Biochemist: The target is a dioxygenase from Alphaproteobacteria: MAIIKRMDHFTIVTDRPDDTEAFYARLGLTAGPRPAFPAPGLWLYCGDQAVLHIVEVATMPEPRRGAIDHLAFASAGLAGVLASLEADGLDYRLSRVPEPFGNWQIFIKDPNGVDVELNFPADEPAPPGWPPPGASGASGASGV

The starting nanobody, numbered sequentially: EVQLVESGGGLVQAGGSLRLSCVASGISLINSILAWYRQPPGNERDWVATIHNDSTYYADSVKGRFTVSRDNAKNTLYLQMNSLEPEDTATYYCWDNGNFIWGQGTLVTVSS

In silico complex, binder last:
């Protein structure tokens, strides 16, 4: 009997809930039903699952980094996401995990300093110019 | 500074052997997915081999001839290349997926 079945959600805190909602809406997470807790917040949904819980705080905790290094979301539509990030001038890093894995990873930061990975299936088409030209041990990222 | 440096390339006759090294400085290779790629002259960079923990993986064109390994104490990734063929001629690069860094490359030329 497996006690843990799957990842259910993460909770993050924010002192900028509107910016946080807008950031994740760009990535396809939408606000939805949330119990009437005393603390203000949002539940952000992927389909019918509230995968990211947001708690609004007056003061962000220090330090903002701990043992959790990043959050990762299964993602689709690599070309569209890259176009959106470029259009908005967001810093990101793109890489491809070596075979046999082959999946694509985009790393970005949310407005709270949370590191976010978007993980795309290996069969997504390579973007134009992949791998990028570059000699000096540069990552495979196309952006800054 | 943070870098990967390949070495061990050179000119070798078909059927010969070379061992490539990729030494990491400023970062640790432990627990990373590490890979070797190669770029033949005038062509795109192709995957050669991957190592993650104790698991190794190889492109079909090199299976049985190449062996990827690492030495955590020396912070070094290796590629042993045996039974080399002219088609193996390329610049070989190491890639550390955990730290998102490429080496500068080492040229391998296999003559008939």
């Amino acid at each position: 009997m497996a006690i843990i079945k799957r990842m259910d959600h993460f909770t993050i805190v924010t002192d900028r809930p509107d910016d946080t909602e807008a950031f994740y809406a760009r990535l396809g997470l939408t606000a939805g039903p949330r119990p009437a807790f005393p603390a203000p917040g949002l539940w952000l949904y992927c389909g019918d699952q509230a995968v990211l819980h947001i708690v609004e705080v007056a003061t962000m905790p220090e330090p903002r980094r701990g043992a959790i290094d990043h959050l990762a979301f299964a993602s689709a539509g690599l070309a569209g996401v890259l176009a959106s990030l470029e259009a908005d001038g967001l810093d990101y890093r793109l890489s491809r995990v070596p075979e046999p894995f082959g999946n694509w990873q985009i790393f970005i930061k949310d407005p709270n300093g949370v590191d976010v990975e978007l993980n795309f299936p290996a069969d997504e088409p390579a973007p134009p110019g992949w791998p990028p030209p570059g000699a000096s041990g540069a990552s495979g990222a196309s952006g800054v | 500074e943070v870098q990967l440096v390949e070495s061990g390339g050179g000119l070798v006759q078909a059927g010969g052997s070379l061992r490539l090294s990729c030494v990491a400085s400023g970062i640790s290779l432990i627990n990373s997915i590490l890979a070797w790629y190669r770029q033949p002259p005038g062509n795109e960079r192709d995957w050669v081999a991957t190592i993650h923990n104790d698991s190794t993986y190889y492109a079909d064109s090199v299976k049985g001839r190449f062996t990827v390994s690492r030495d955590n104490a020396k912070n070094t990734l290796y590629l042993q290349m045996n039974s080399l063929e002219p088609e193996d001629t390329a610049t070989y690069y190491c890639w550390d997926n955990g730290n998102f860094i490429w080496g500068q490359g080492t040229l391998v030329t296999v003559s008939s």

Structural biologist: All structures and binding effects here are computed rather than measured.

Biochemist: Which way does binding move with W95Y, in CDR3?

Structural biologist: Upward, by prediction. The tryptophan lies against target P98 and S139; tyrosine keeps only the proline contact. A smaller ring may fit better, though the contacts don't explain the gain. This variant becomes the incumbent.

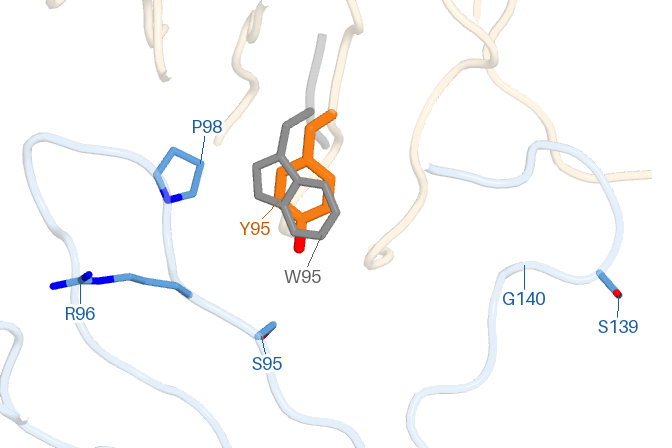
W95Y near target S95, P98 and S139, with the old side chain gray, the new orange and target residues blue. These views use one predicted model apiece and draw its polar contacts as dashes; a bond that most other predictions lack is treated as absent in the text.

Biochemist: Does binding survive H52Q and F100V intact?

Structural biologist: Yes, and it is predicted to improve. In CDR2, glutamine rests against target F101, which histidine only grazed. In CDR3, valine keeps phenylalanine's contacts with target R93, S95 and F107, adding a backbone hydrogen bond to R93. Binder Y95 also gains a hydrogen bond to target S95. Either change could be responsible, and both carry forward.

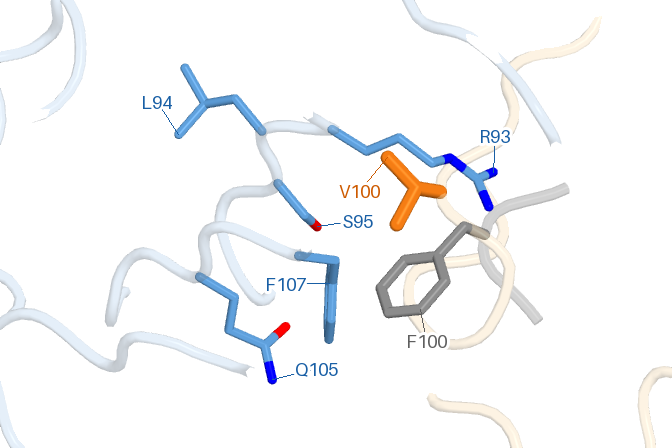
F100V beside target R93, S95 and F107.

Biochemist: What happens to affinity with Y95L and N99Y?

Structural biologist: Predicted affinity falls sharply. Leucine still meets target P98 but cannot hydrogen-bond to target S95. Binder N99's backbone bond to target R93 also goes, with the new tyrosine merely brushing the target's tail. Both losses probably matter, and the incumbent stays.

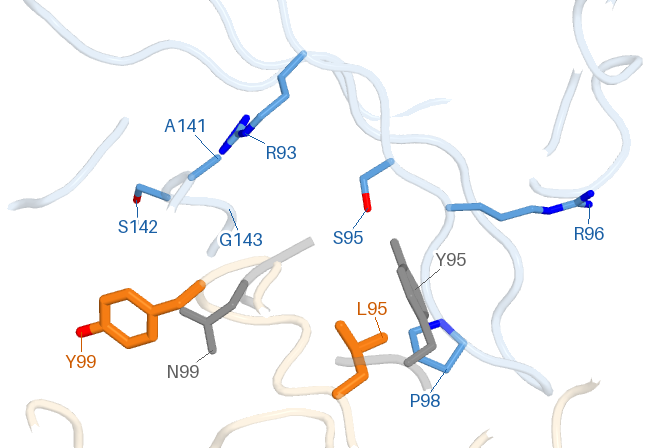
Y95L and N99Y with target R93, S95 and P98.

Biochemist: Would you expect Q52S and Y57F, both in CDR2, to destabilise the complex?

Structural biologist: Yes, severely, in the model. Serine seems too short to reach target F101 as glutamine did. Binder F57 keeps target P100 but loses F101, as does binder I33. Uncovering that ring plausibly costs hydrophobic burial, so neither change is kept.

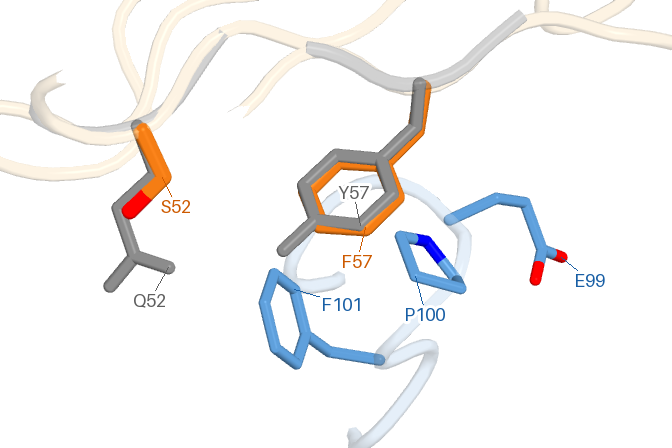
Q52S and Y57F near target P100 and F101.

Biochemist: In which direction does Y57F with G98R take binding?

Structural biologist: Predicted binding improves. With binder Q52 present, F57 covers target P100 and F101 just as tyrosine did. Where glycine made no lasting contact, CDR3's new arginine forms a salt bridge with target D69, lies against F107 and hydrogen-bonds through its backbone to R93. Arginine is the likelier contributor, though it isn't tested alone. Both changes join the incumbent.

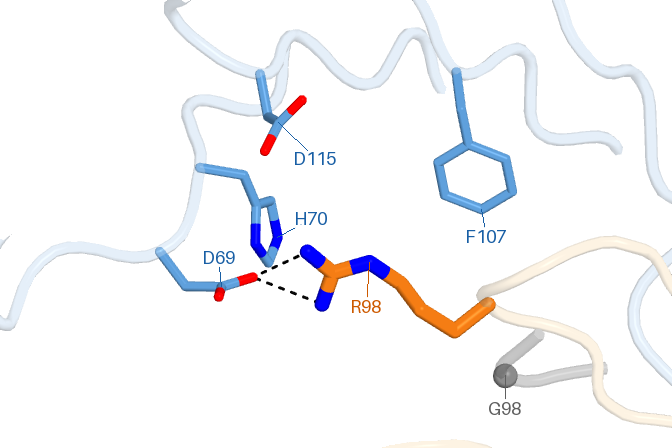
G98R among target D69, F107 and D115.

Biochemist: Does binding hold up under Y95V and V100P?

Structural biologist: No, it is predicted to weaken greatly, and no reliable binding arrangement emerges. Valine lacks the hydroxyl that bonded to target S95, while proline may distort the backbone beside the target strand from R93 to S95. The incumbent stands.

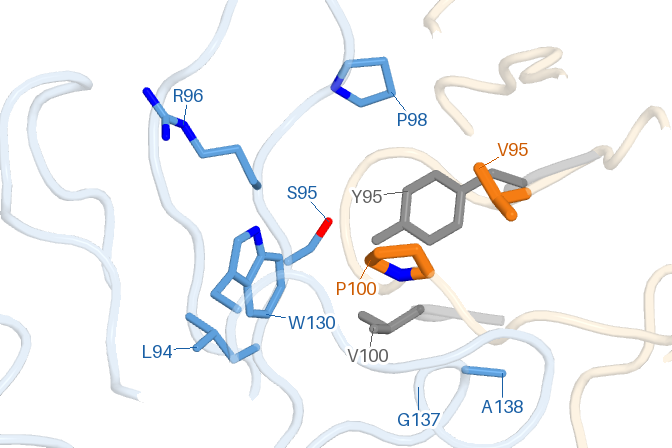
Y95V and V100P laid onto the earlier design's pose, near target L94, S95 and P98.

Biochemist: How does affinity respond to R98K and N99H?

Structural biologist: Computed affinity falls. Histidine makes a backbone hydrogen bond to target R93, which asparagine was now only skimming. But lysine hardly reaches R93 and loses arginine's contacts with target D69 and F107. Positive charge alone may not replace arginine's reach and flat guanidinium group. The pair is dropped.

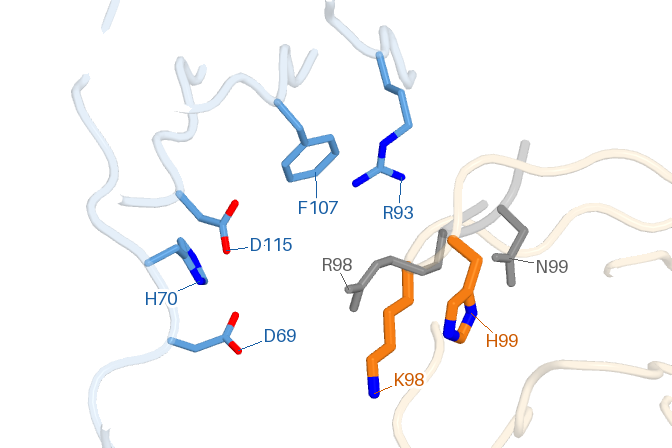
R98K and N99H with target D69, R93 and F107.

Biochemist: Would N31G with N99H destabilise the complex?

Structural biologist: No, it is likely stabilised. CDR1 position 31 makes no consistent contact either way, while histidine again bonds through its backbone to target R93. The binder shifts: its R98 loses its own bond to R93 and nears the like-charged target R65, but pairs with both D69 and D115. The credit can't be divided, and both changes carry forward.

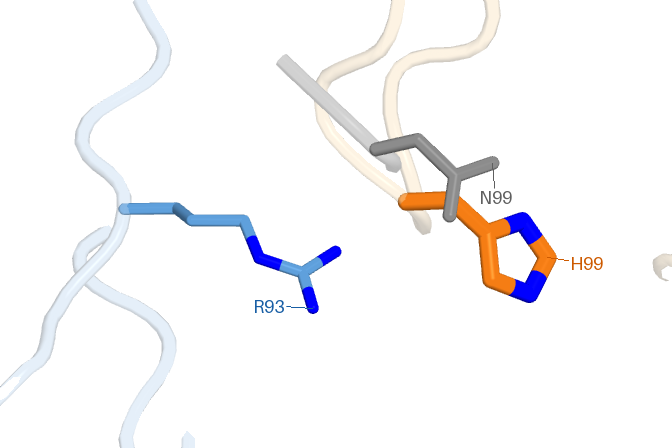
N99H beside target R93.

Biochemist: Which way does binding go with Y95N?

Structural biologist: Steeply downward, in the prediction. Asparagine loses the hydrogen bond to target S95 and scarcely meets P98. The binder moves, and its R98 parts from target D115. This lone change suggests that polarity cannot replace tyrosine's ring and reach. Tyrosine stays.

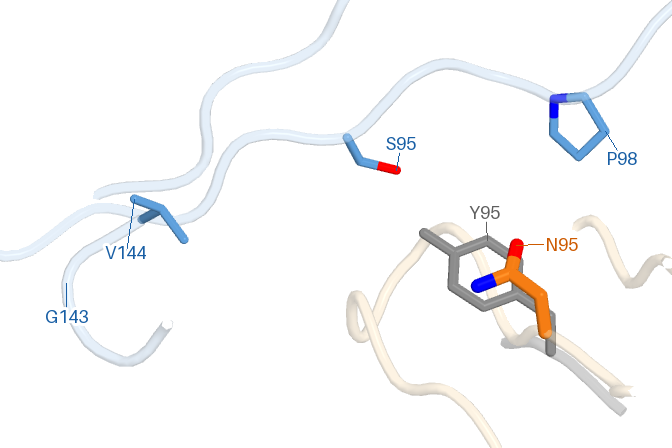
Y95N near target S95 and P98.

Biochemist: Does binding come through R98L and H99R intact?

Structural biologist: No, modelled binding weakens greatly. Leucine cannot form salt bridges and only brushes target D69 and F107. The binder shifts, and its R99 keeps the backbone bond to target R93 and picks up D69, but not D115. The arginine's exact placement seems to matter, and the incumbent remains.

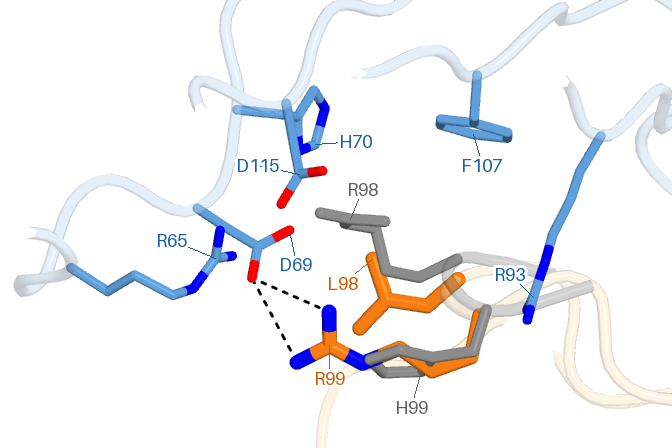
R98L and H99R with target D69, R93, F107 and D115.

Biochemist: What do F57Y and R98G do to affinity?

Structural biologist: Predicted affinity drops steeply. Glycine gives up the salt bridges and the contact with target F107. As the binder shifts, tyrosine holds target P100 but loses F101. The result fits an important role for arginine without isolating it. Neither reversion is kept.

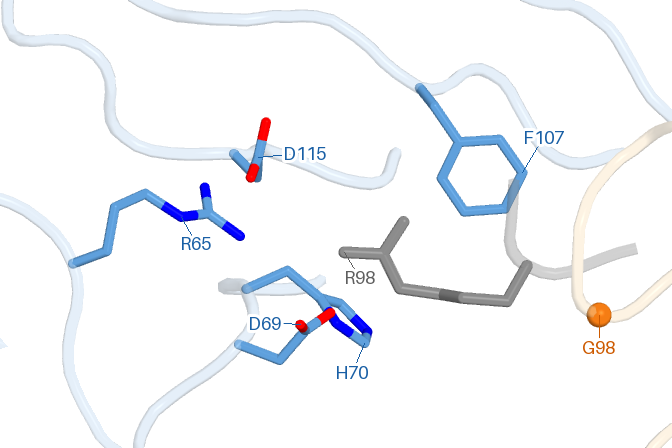
R98G near target D69, F107 and D115.

Biochemist: Would you expect F57D and Y95G to destabilise the complex?

Structural biologist: Yes, a large destabilisation is predicted, with no dependable placement of the binder. The rings that covered target P98, P100 and F101 are gone, and aspartate probably suits that nonpolar surface poorly. The incumbent is unchanged.

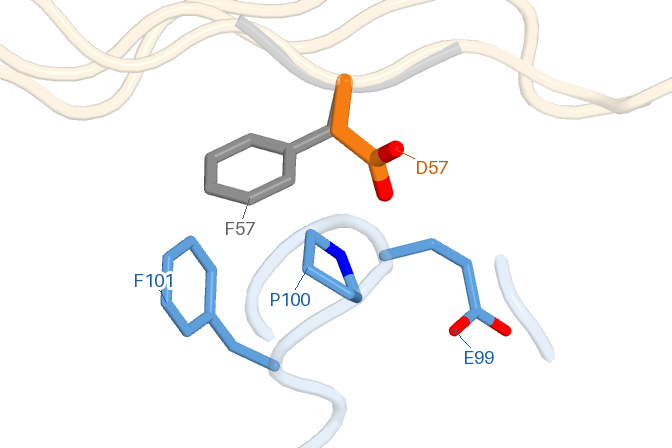
F57D laid onto the earlier design's pose, beside target E99, P100 and F101.

Biochemist: Where do T50V and Y95L take binding?

Structural biologist: Far downward, by prediction. In CDR2, valine trades threonine's hydrogen bond to the target E99 backbone for contact with P98. Leucine loses target S95 and just grazes P98. The binder shifts, and its I33 and Q52 leave target F101. The missing hydroxyls may have held it in register, so both stay in the incumbent.

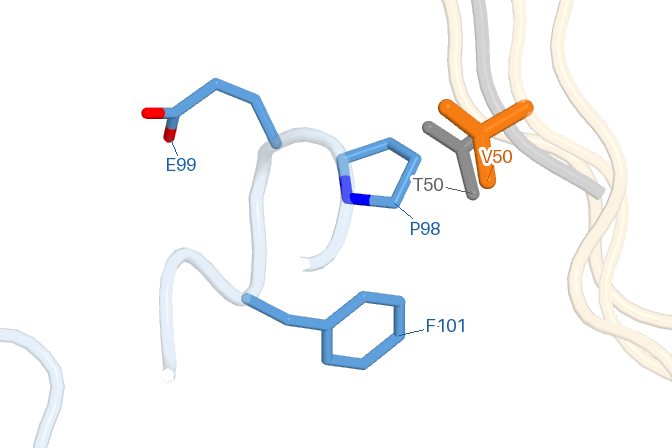
T50V near target P98, E99 and F101.

Biochemist: Does binding survive I33E and A35Q, in CDR1?

Structural biologist: No, it is predicted to weaken severely, leaving no trustworthy pose. Isoleucine and alanine sat against target P98, with isoleucine also meeting F101. A charge and a larger polar side chain are probably hard to bury there. Both are set aside.

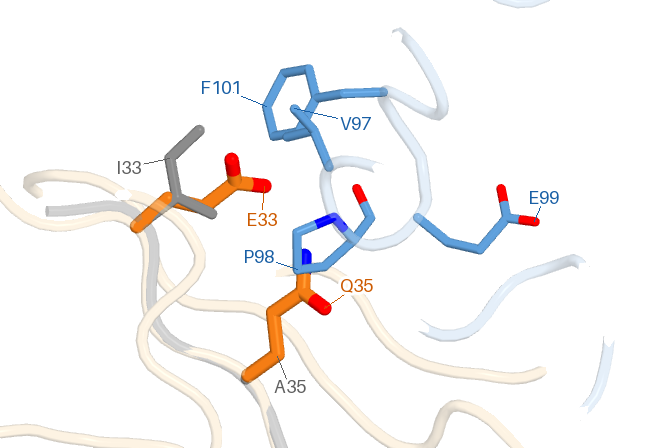
I33E and A35Q laid onto the earlier design's pose, near target P98 and F101.

Biochemist: What happens to affinity with I33V?

Structural biologist: Predicted affinity holds about steady. Valine keeps target P98 and exchanges F101 for V97, so a slightly smaller hydrophobic residue seems tolerated. The incumbent keeps isoleucine.

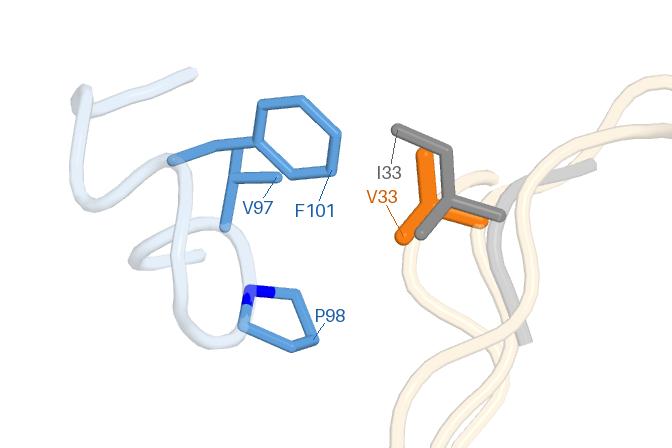
I33V beside target V97, P98 and F101.

Biochemist: Which design comes out best overall?

Structural biologist: The incumbent, carrying N31G, H52Q, Y57F, W95Y, G98R, N99H and F100V. It is predicted to bind far better than the start, through a confidently modelled interface: EVQLVESGGGLVQAGGSLRLSCVASGISLIGSILAWYRQPPGNERDWVATIQNDSTFYADSVKGRFTVSRDNAKNTLYLQMNSLEPEDTATYYCYDNRHVIWGQGTLVTVSS

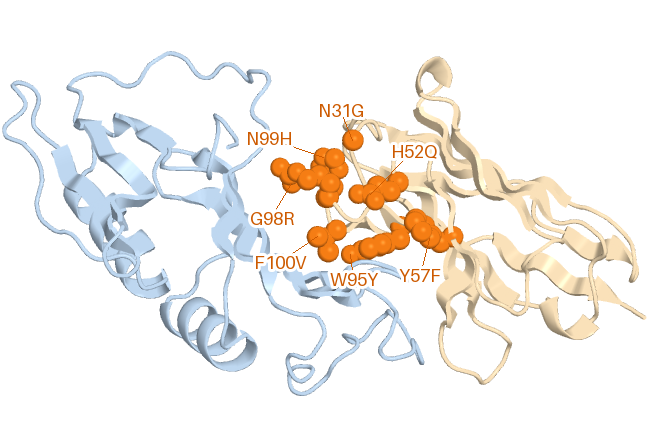
The final complex, with the target pale blue, the binder pale orange and side chains that differ from the start as orange spheres.

Biochemist: What does this target want from a binder?

Structural biologist: The predictions favor close cover of the target loop from P98 to F101: isoleucine or valine at binder 33, alanine at 35, glutamine at 52 and an aromatic ring at 57. Binder W47 lies against target E99, and binder T50 hydrogen-bonds to that residue's backbone.

In CDR3 they favor tyrosine at 95, spanning target S95 and P98, and arginine at 98, reaching target D69, D115 and F107. Binder N97, never varied, bonds to target S95 and Q105, while binder H99 and V100 line the strand around target R93.

They disfavor small or aliphatic replacements for binder Y95, losing or moving binder R98, proline at 100, and acidic residues facing the target's nonpolar loop. Most of those warnings come from paired changes, so the blame on any single residue remains an inference.